# An antibody Fv against archaeal PurS

The target was the archaeal phosphoribosylformylglycinamidine synthase subunit PurS: MLKATIIVKLKEGVDDPEGKTIKHSLELLNFEGIKEVKVAKLYEIYLDLSLEDGKKEVEEMIKKLLVNPIIHDYEFRVEEI

The starting Fv, with heavy chain (HC) and light chain (LC) each numbered sequentially, was: VH: QVQLQESGAEVMKPGASVKISCKATGYSFSPFFMEWMKQRPGGGLEYIGEILPVRGETYYNEKFKGKATFTADTSSNTAYMQLSSLTSEDSAVYYCARTINDREYWGQGTTLTVSS VL: DIELTQSPATLSVTPGDSVSLSCRASQSISDFLHWYQQKSHEPPRLLIKYASERESGIPSRFSGSGSGTDFTLSINSVETEDFGMYFCGQTLLKPYTFGGGTKLEIK

Here is the predicted structure of the unmutated complex.
């Protein structure tokens, strides 16, 4: 059994529509003093694959869906559990 | 550009404690792991453990439990490692390191000398 | 813990020679083995990740091979800037571990 941990966040200076929407919603709920809301995603993906195949598949998941390298910073790990 | 800047060299007496810092720039600090390594003179590298700053989650190599304590200050983008009850065995170079965007980055190293 | 055994401890070579460094794991780690170079008074530098994938900016004279327990770092035509220490490290299982190193020195 493999566990992939993938962390994704928008690069500094990239507009964060989710963070902006959350900030606006909190202000509508009367929270004051909010300077900024930043969002990051942590994916834990559990795989029933060989170690070699699992790493390769995680790299494809990152490339095809989870990460846009132009706007994101990311980190990934694949570990045996 | 990702950079990790460690605090300067330390000379300490046995029994003291020291706190080594690692300031990160060029990426979002809080959501990404920071790792710590030890290298004794002429010796190989040892993995001490890691911290995830946003949650304060830590992992410690069993060899360093009770010796090392990790913290992070997300407002200053700085990770810390405290070493307690120093002995001559703690004299080494200490590195912070991390992988971001499929590239590995290391701090310049902090030399700790514990003189008896 | 996974032990990594590097051999030889020291290699004395002349610039232009080709060399191979060995790393052996105490149990299978698939291709979760990485190679580092360290020059005097510098932090380690990642050369090869996952047994055979060259890190960005690393010259093509460096190559890695192996899987499971036996791994090799090859340097084709050693240059003067290549002298220093070389470590292998594994990231399959915590705690992550490193080999004892191979010193590459001028003959």

Every structure here was predicted, and every statement about binding was inferred from those models rather than measured.

## CDR-H3 and CDR-H1 on the target's strands

The first mutant, with leucine in place of HC Thr99 and arginine in place of HC Asn101, was predicted to impair binding severely. In the starting design, Thr99 only grazed target Glu75, whereas Asn101 hydrogen-bonded to target Asp73 and paired backbone to backbone with target Tyr74. The mutant could not be placed reliably. A long, positive arginine may have fitted poorly against this strand, but the two changes could not be separated.

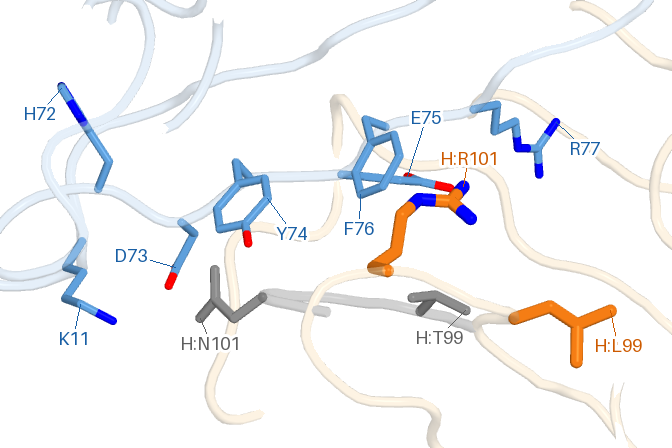
HC Leu99 and Arg101 are laid onto the earlier pose near target Lys11 and Asp73 to Arg77, with old side chains gray, new ones orange and target residues blue. In every panel, a dashed line is a polar contact in that particular model; the description keeps to bonds found in a majority of the models.

Asparagine in place of HC Phe32 underperformed badly in silico. The phenylalanine had packed against target Ile7, Lys9, Asp73, Tyr74 and Glu75, bridging strand segments far apart in sequence. No dependable pose emerged without it, presumably because a small amide could not cover the same surface as the ring.

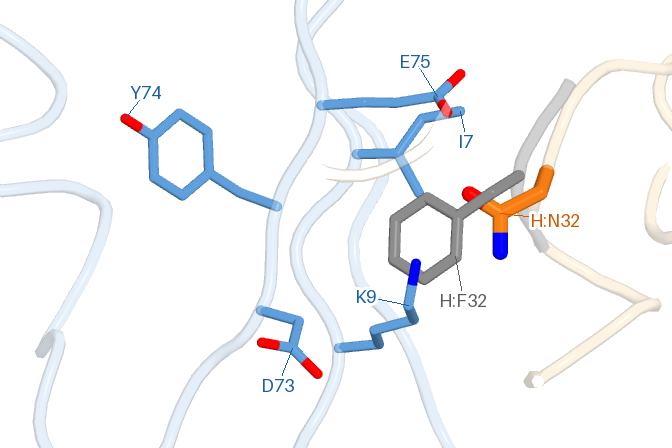
Asparagine replaces HC Phe32 beside target Ile7, Lys9, Asp73, Tyr74 and Glu75.

## Serines in CDR-L1 and CDR-H1

Lysine in place of LC Ser30 was expected to hurt. The serine had rested on Leu51 in a target helix, and the mutant's binding mode was uncertain. A long, charged side chain was probably a poor neighbor for that leucine.

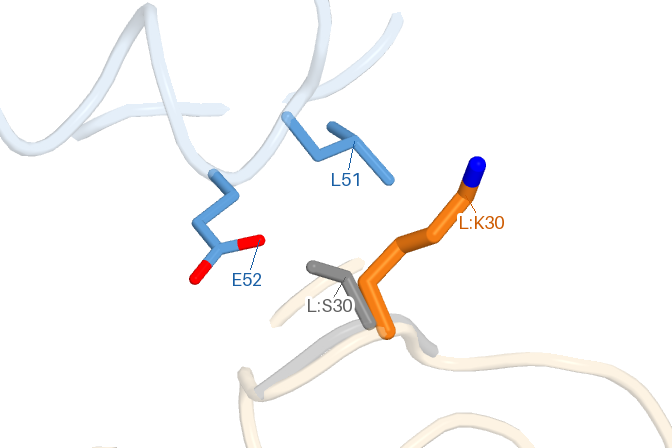
Lysine in place of LC Ser30 is laid onto the earlier pose near target Leu51 and Glu52.

With alanine in place of HC Ser28, predicted binding was essentially unchanged. Alanine lost the serine's hydrogen bond to target Lys9 but still packed against that residue. The bond seemed to add little, as is common where water can supply an alternative partner. The starting design remained the current lead.

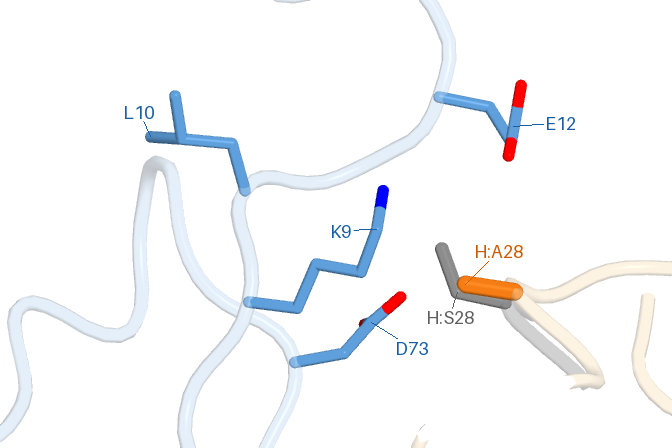
Alanine replaces HC Ser28 near target Lys9, Leu10, Glu12 and Asp73.

## Around target Asp73 and Lys9

A mutant with threonine in place of HC Tyr27 and aspartate in place of HC Asn101 outperformed the current lead in silico. Tyr27 had hardly reached target Asp73, but the threonine hydrogen-bonded to it. Asp101 kept the backbone pairing with target Tyr74 and gained a salt bridge to target Lys11, while trading a hydrogen bond to Asp73 for an unfavorable approach of like charges. HC Pro31 also lost contact with target Ala40. This mutant alone could not show which change mattered, and both were carried forward.

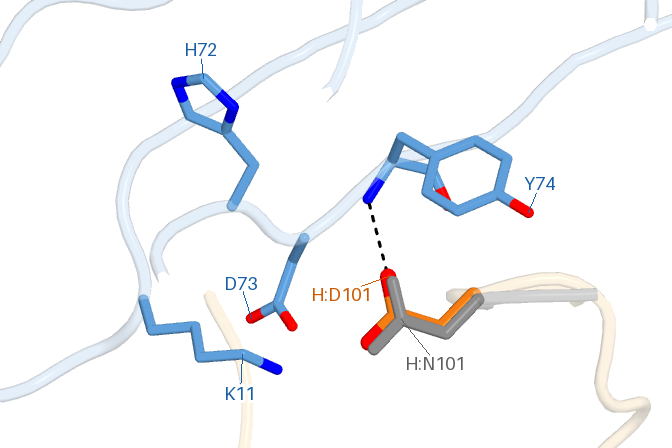
Aspartate replaces HC Asn101 among target Lys11, His72, Asp73 and Tyr74.

Combining alanine in place of HC Ser28 with arginine in place of LC Thr91 gave a mutant far inferior by the score. In the current lead, Ser28 hydrogen-bonded to target Lys9 and Glu12, while Thr91 lay just within reach of target Val78 and Glu79. The mutant had no trustworthy pose. Since the alanine had been tolerated before, the bulky arginine was the likelier cause, although Ser28 now had an additional bond to lose.

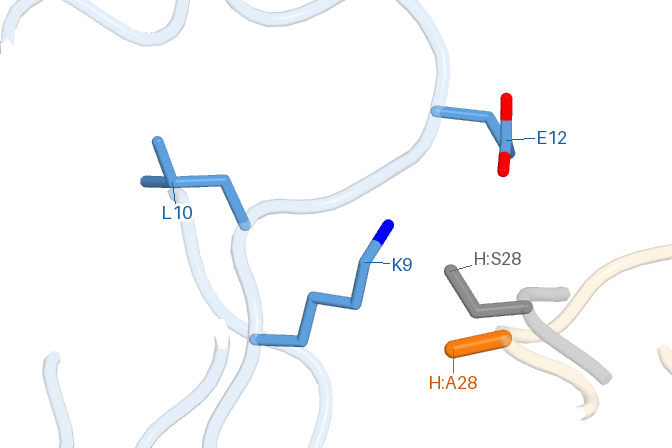
Alanine in place of HC Ser28 is laid onto the earlier pose near target Lys9, Leu10 and Glu12.

Leucine in place of HC Ile100 was expected to hurt greatly. The isoleucine had packed on target Asp73, and the mutant could not be docked with confidence. That modest contact did not explain so large an effect. Moving the side-chain branch away from the backbone may have altered the shape of CDR-H3.

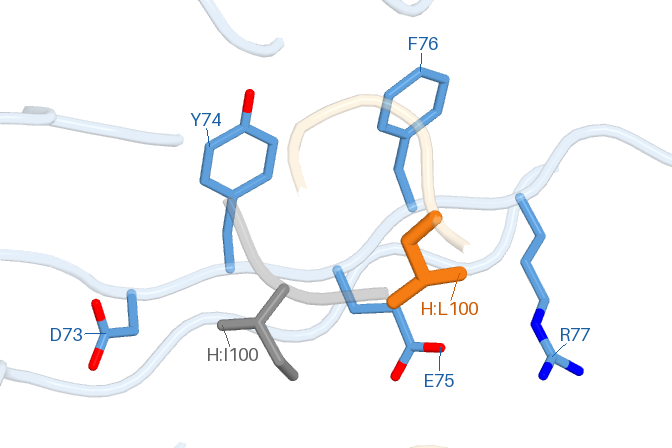
Leucine in place of HC Ile100 is laid onto the earlier pose along target Asp73 to Arg77.

## The light chain at the target's helix and last strand

Tyrosine in place of LC Phe32 was predicted to improve binding. The ring still packed on target Leu51, Lys55 and Val78, and the side chain now also hydrogen-bonded to the backbone of Leu51. Elsewhere, LC Tyr96 gained packing on target Glu79, while HC Glu35 came near the like-charged target Glu75. The benefit plausibly came from adding a polar anchor without giving up aromatic packing. This mutant became the current lead.

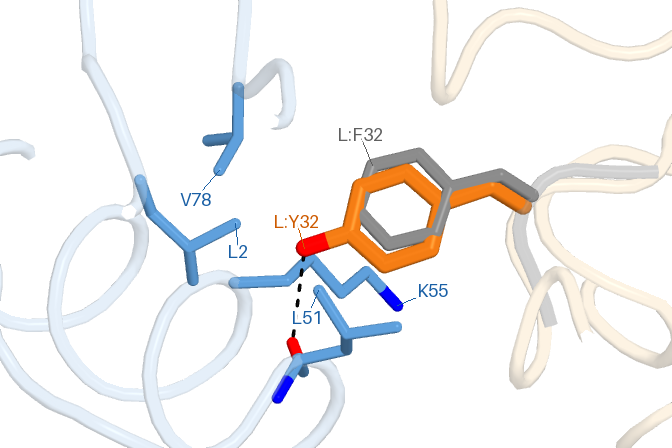
Tyrosine replaces LC Phe32 among target Leu2, Leu51, Lys55 and Val78.

Next, proline in place of LC Thr91 proved superior by the score and was kept. Like threonine, it made only marginal contact with target Val78 and Glu79, but the neighboring LC Leu92 now packed on Glu79. Because proline restricts the backbone, it may have acted indirectly, holding CDR-L3 in a shape that suited the target strand.

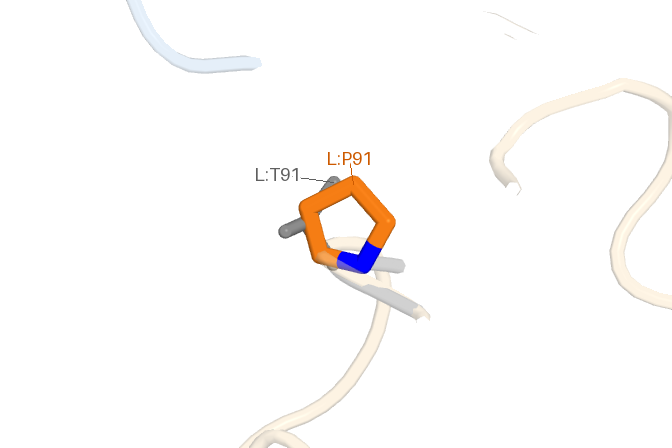
Proline replaces LC Thr91, with no target residue close enough to be drawn.

## The heavy-chain loops from Lys9 to Arg77

Arginine in place of HC Pro31 was predicted to impair binding sharply. Proline had packed against target Lys9, and no convincing complex was modelled for the mutant. The change put a positive charge next to a lysine and removed a backbone constraint, either of which could have been responsible.

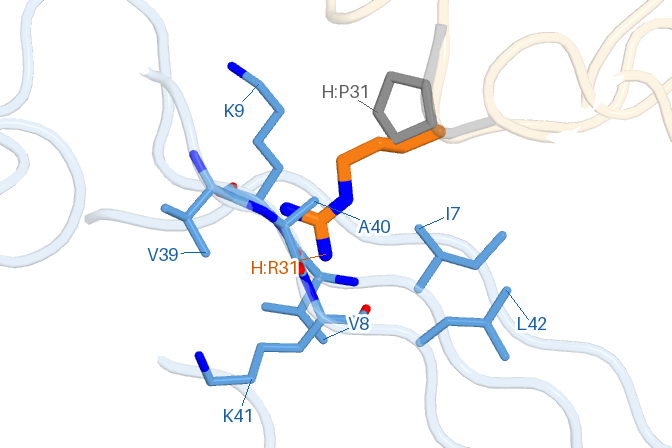
Arginine in place of HC Pro31 is laid onto the earlier pose near target Ile7, Lys9, Ala40 and Leu42.

Returning to tyrosine in place of HC Thr27 underperformed in silico. The hydrogen bond to target Asp73 disappeared, and the tyrosine found no stable partner on the target. A new salt bridge between LC Asp31 and target Lys55 did not make up the loss. This single change showed that threonine contributed, probably because its short side chain placed a hydroxyl where Asp73 could accept a bond.

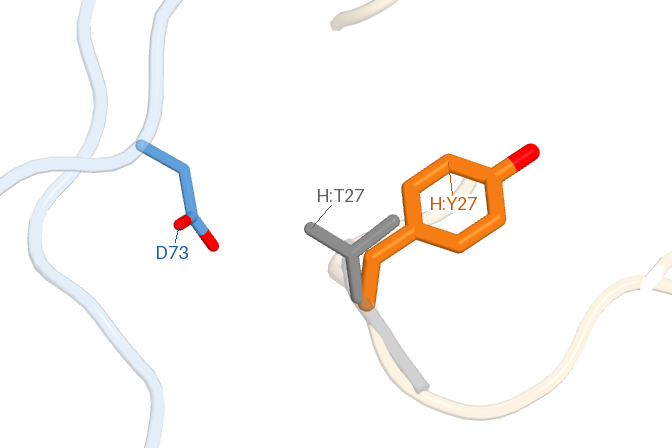
Tyrosine replaces HC Thr27 near target Asp73.

A mutant carrying glutamine in place of HC Phe33 and lysine in place of HC Asp101 was inferior by the score, and by a wide margin. Phe33 had packed on target Ile7, Glu75 and Arg77, with a backbone hydrogen bond to Glu75, and Asp101 had formed the salt bridge to target Lys11. The mutant's pose was unresolved. Losing the ring and setting lysine against lysine were both plausible causes, and neither was tested alone.

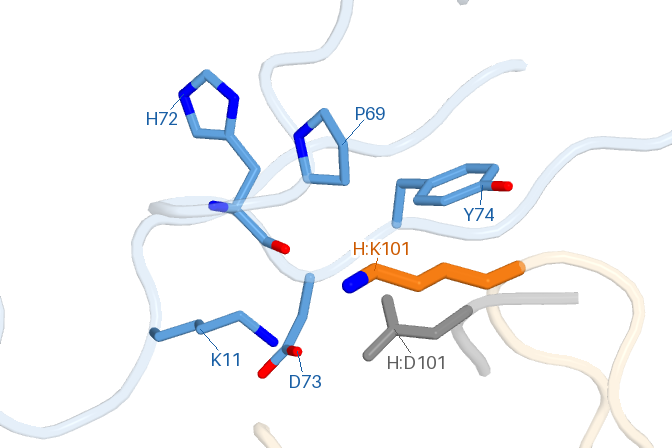
Lysine in place of HC Asp101 is laid onto the earlier pose near target Lys11, His72, Asp73 and Tyr74.

Asparagine in place of HC Asp101 was expected neither to help nor to hurt. It gave up the salt bridge to target Lys11, but replaced the repulsion from target Asp73 with a hydrogen bond and preserved the backbone pairing with target Tyr74. These effects apparently cancelled, suggesting that the earlier paired gain had come mainly from HC Thr27. The current lead retained aspartate.

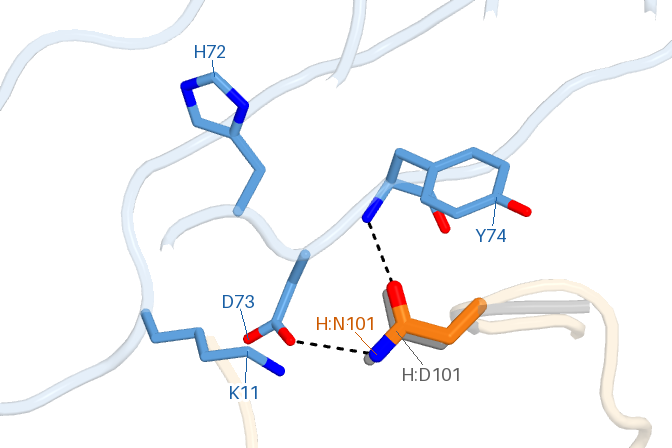
Asparagine replaces HC Asp101 among target Lys11, His72, Asp73 and Tyr74.

## Along target Asp73 to Phe76

Tyrosine in place of HC Thr27, together with glycine in place of HC Asp102, was predicted to impair binding. Position 27 again lost its hydrogen bond to target Asp73, and the salt bridge from LC Asp31 to target Lys55 reappeared. Asp102 had brushed target Tyr74 and Phe76, whereas glycine made no lasting contact. The result resembled that of the tyrosine alone, so there was no need to blame the glycine.

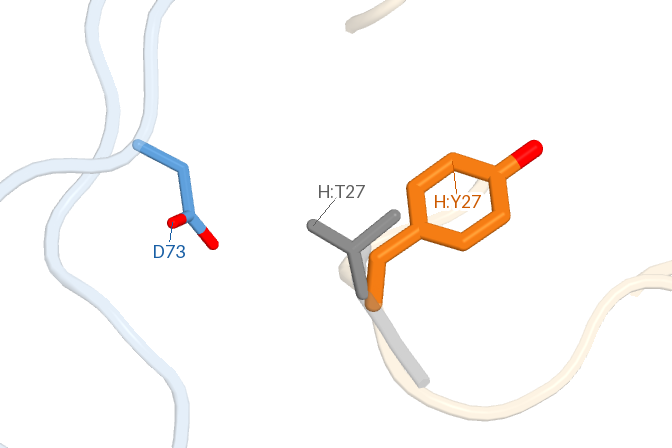
Tyrosine takes the place of HC Thr27 beside target Asp73.

Asparagine in place of HC Phe32, now tested in the current lead, underperformed heavily in silico. It hydrogen-bonded to and packed on target Glu75, but lacked the ring's contacts with target Ile7, Asp73 and Tyr74. Its neighbors shifted too: HC Thr27 switched its hydrogen bond from Asp73 to target Lys9, HC Ser28 lost its bond to Lys9, and HC Asp101 stopped packing on Tyr74. New contacts from HC Phe29 to target Lys38 and from HC Phe33 to target Thr5 did not compensate. The ring therefore seemed to position the surrounding loops as well as cover the target.

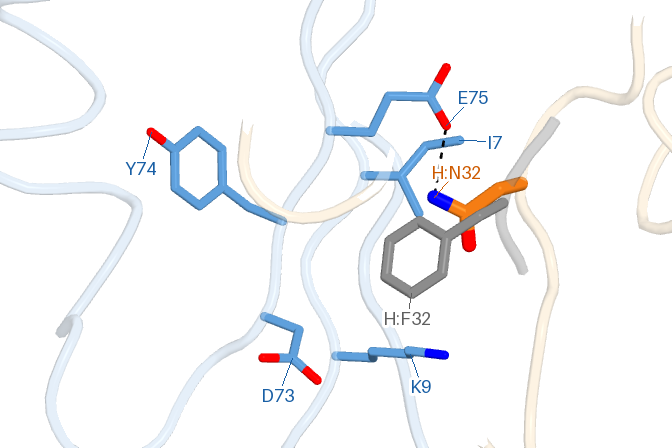
Asparagine stands in for HC Phe32 near target Ile7, Lys9 and Asp73 to Glu75.

Valine in place of HC Thr99 with leucine in place of HC Ile100 was expected to hurt. Both positions touched target Asp73 to Glu75 only lightly, before and after, but HC Asp101 lost its packing on target Tyr74. A shift in CDR-H3 would fit this result and the earlier one for leucine alone, although the valine's share and the milder loss remained unexplained.

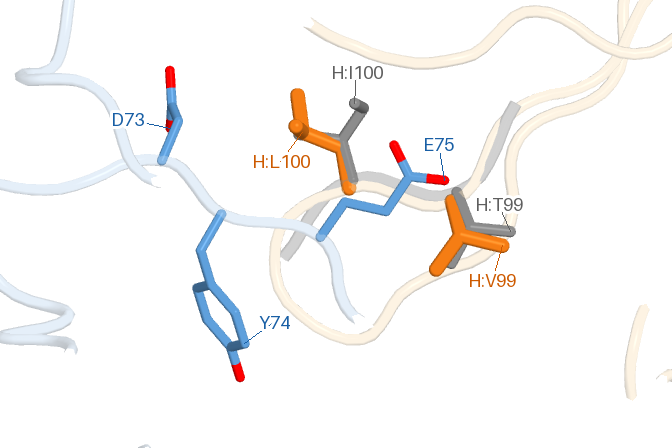
HC Val99 and Leu100 replace threonine and isoleucine beside target Asp73, Tyr74 and Glu75.

Glycine in place of HC Asp102, made on its own, performed on a par with the current lead in silico and was not adopted. Faint contacts with target Tyr74 and Phe76 shrank to a faint contact with Tyr74. The aspartate appeared dispensable, which supported attributing the earlier paired loss to HC Tyr27.

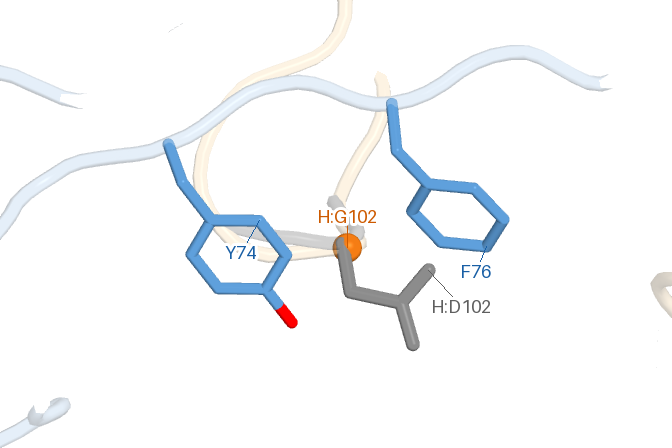
Glycine replaces HC Asp102 near target Tyr74 and Phe76.

## The whole interface

The best design carried HC Thr27, HC Asp101, LC Tyr32 and LC Pro91. It had a confidently modelled interface and far outperformed the starting design in silico.

Its sequence was: VH: QVQLQESGAEVMKPGASVKISCKATGTSFSPFFMEWMKQRPGGGLEYIGEILPVRGETYYNEKFKGKATFTADTSSNTAYMQLSSLTSEDSAVYYCARTIDDREYWGQGTTLTVSS VL: DIELTQSPATLSVTPGDSVSLSCRASQSISDYLHWYQQKSHEPPRLLIKYASERESGIPSRFSGSGSGTDFTLSINSVETEDFGMYFCGQPLLKPYTFGGGTKLEIK

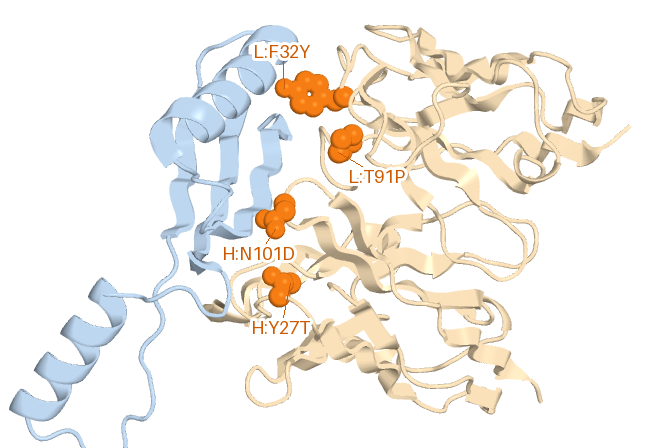
The final complex is shown with the target pale blue, the binder pale orange and the side chains that differ from the start as orange spheres.

On the target's strands, the predictions favored an aromatic ring at HC 32 over Ile7 and Asp73 to Glu75, and a short hydroxyl side chain at HC 27 for Asp73. At HC 101, aspartate and asparagine served about equally, each pairing with the target's Tyr74 backbone. HC Phe33 added packing, and HC Glu35 and Glu50 formed salt bridges to target Arg77, though none of these three was changed on its own.

At the target's helix, the models favored tyrosine at LC 32, combining packing with a hydrogen bond to the Leu51 backbone. They also preferred LC Pro91, HC Pro31 and HC Ile100, probably in part for loop shape, while the side chains of HC Ser28 and Asp102 seemed to matter little.

The changes to avoid, by these predictions, were asparagine at HC 32, tyrosine at HC 27, leucine at HC 100, and long positive side chains at HC 31 or LC 30. Positive residues at HC 101 and LC 91 were also suspect, but were seen only alongside other changes.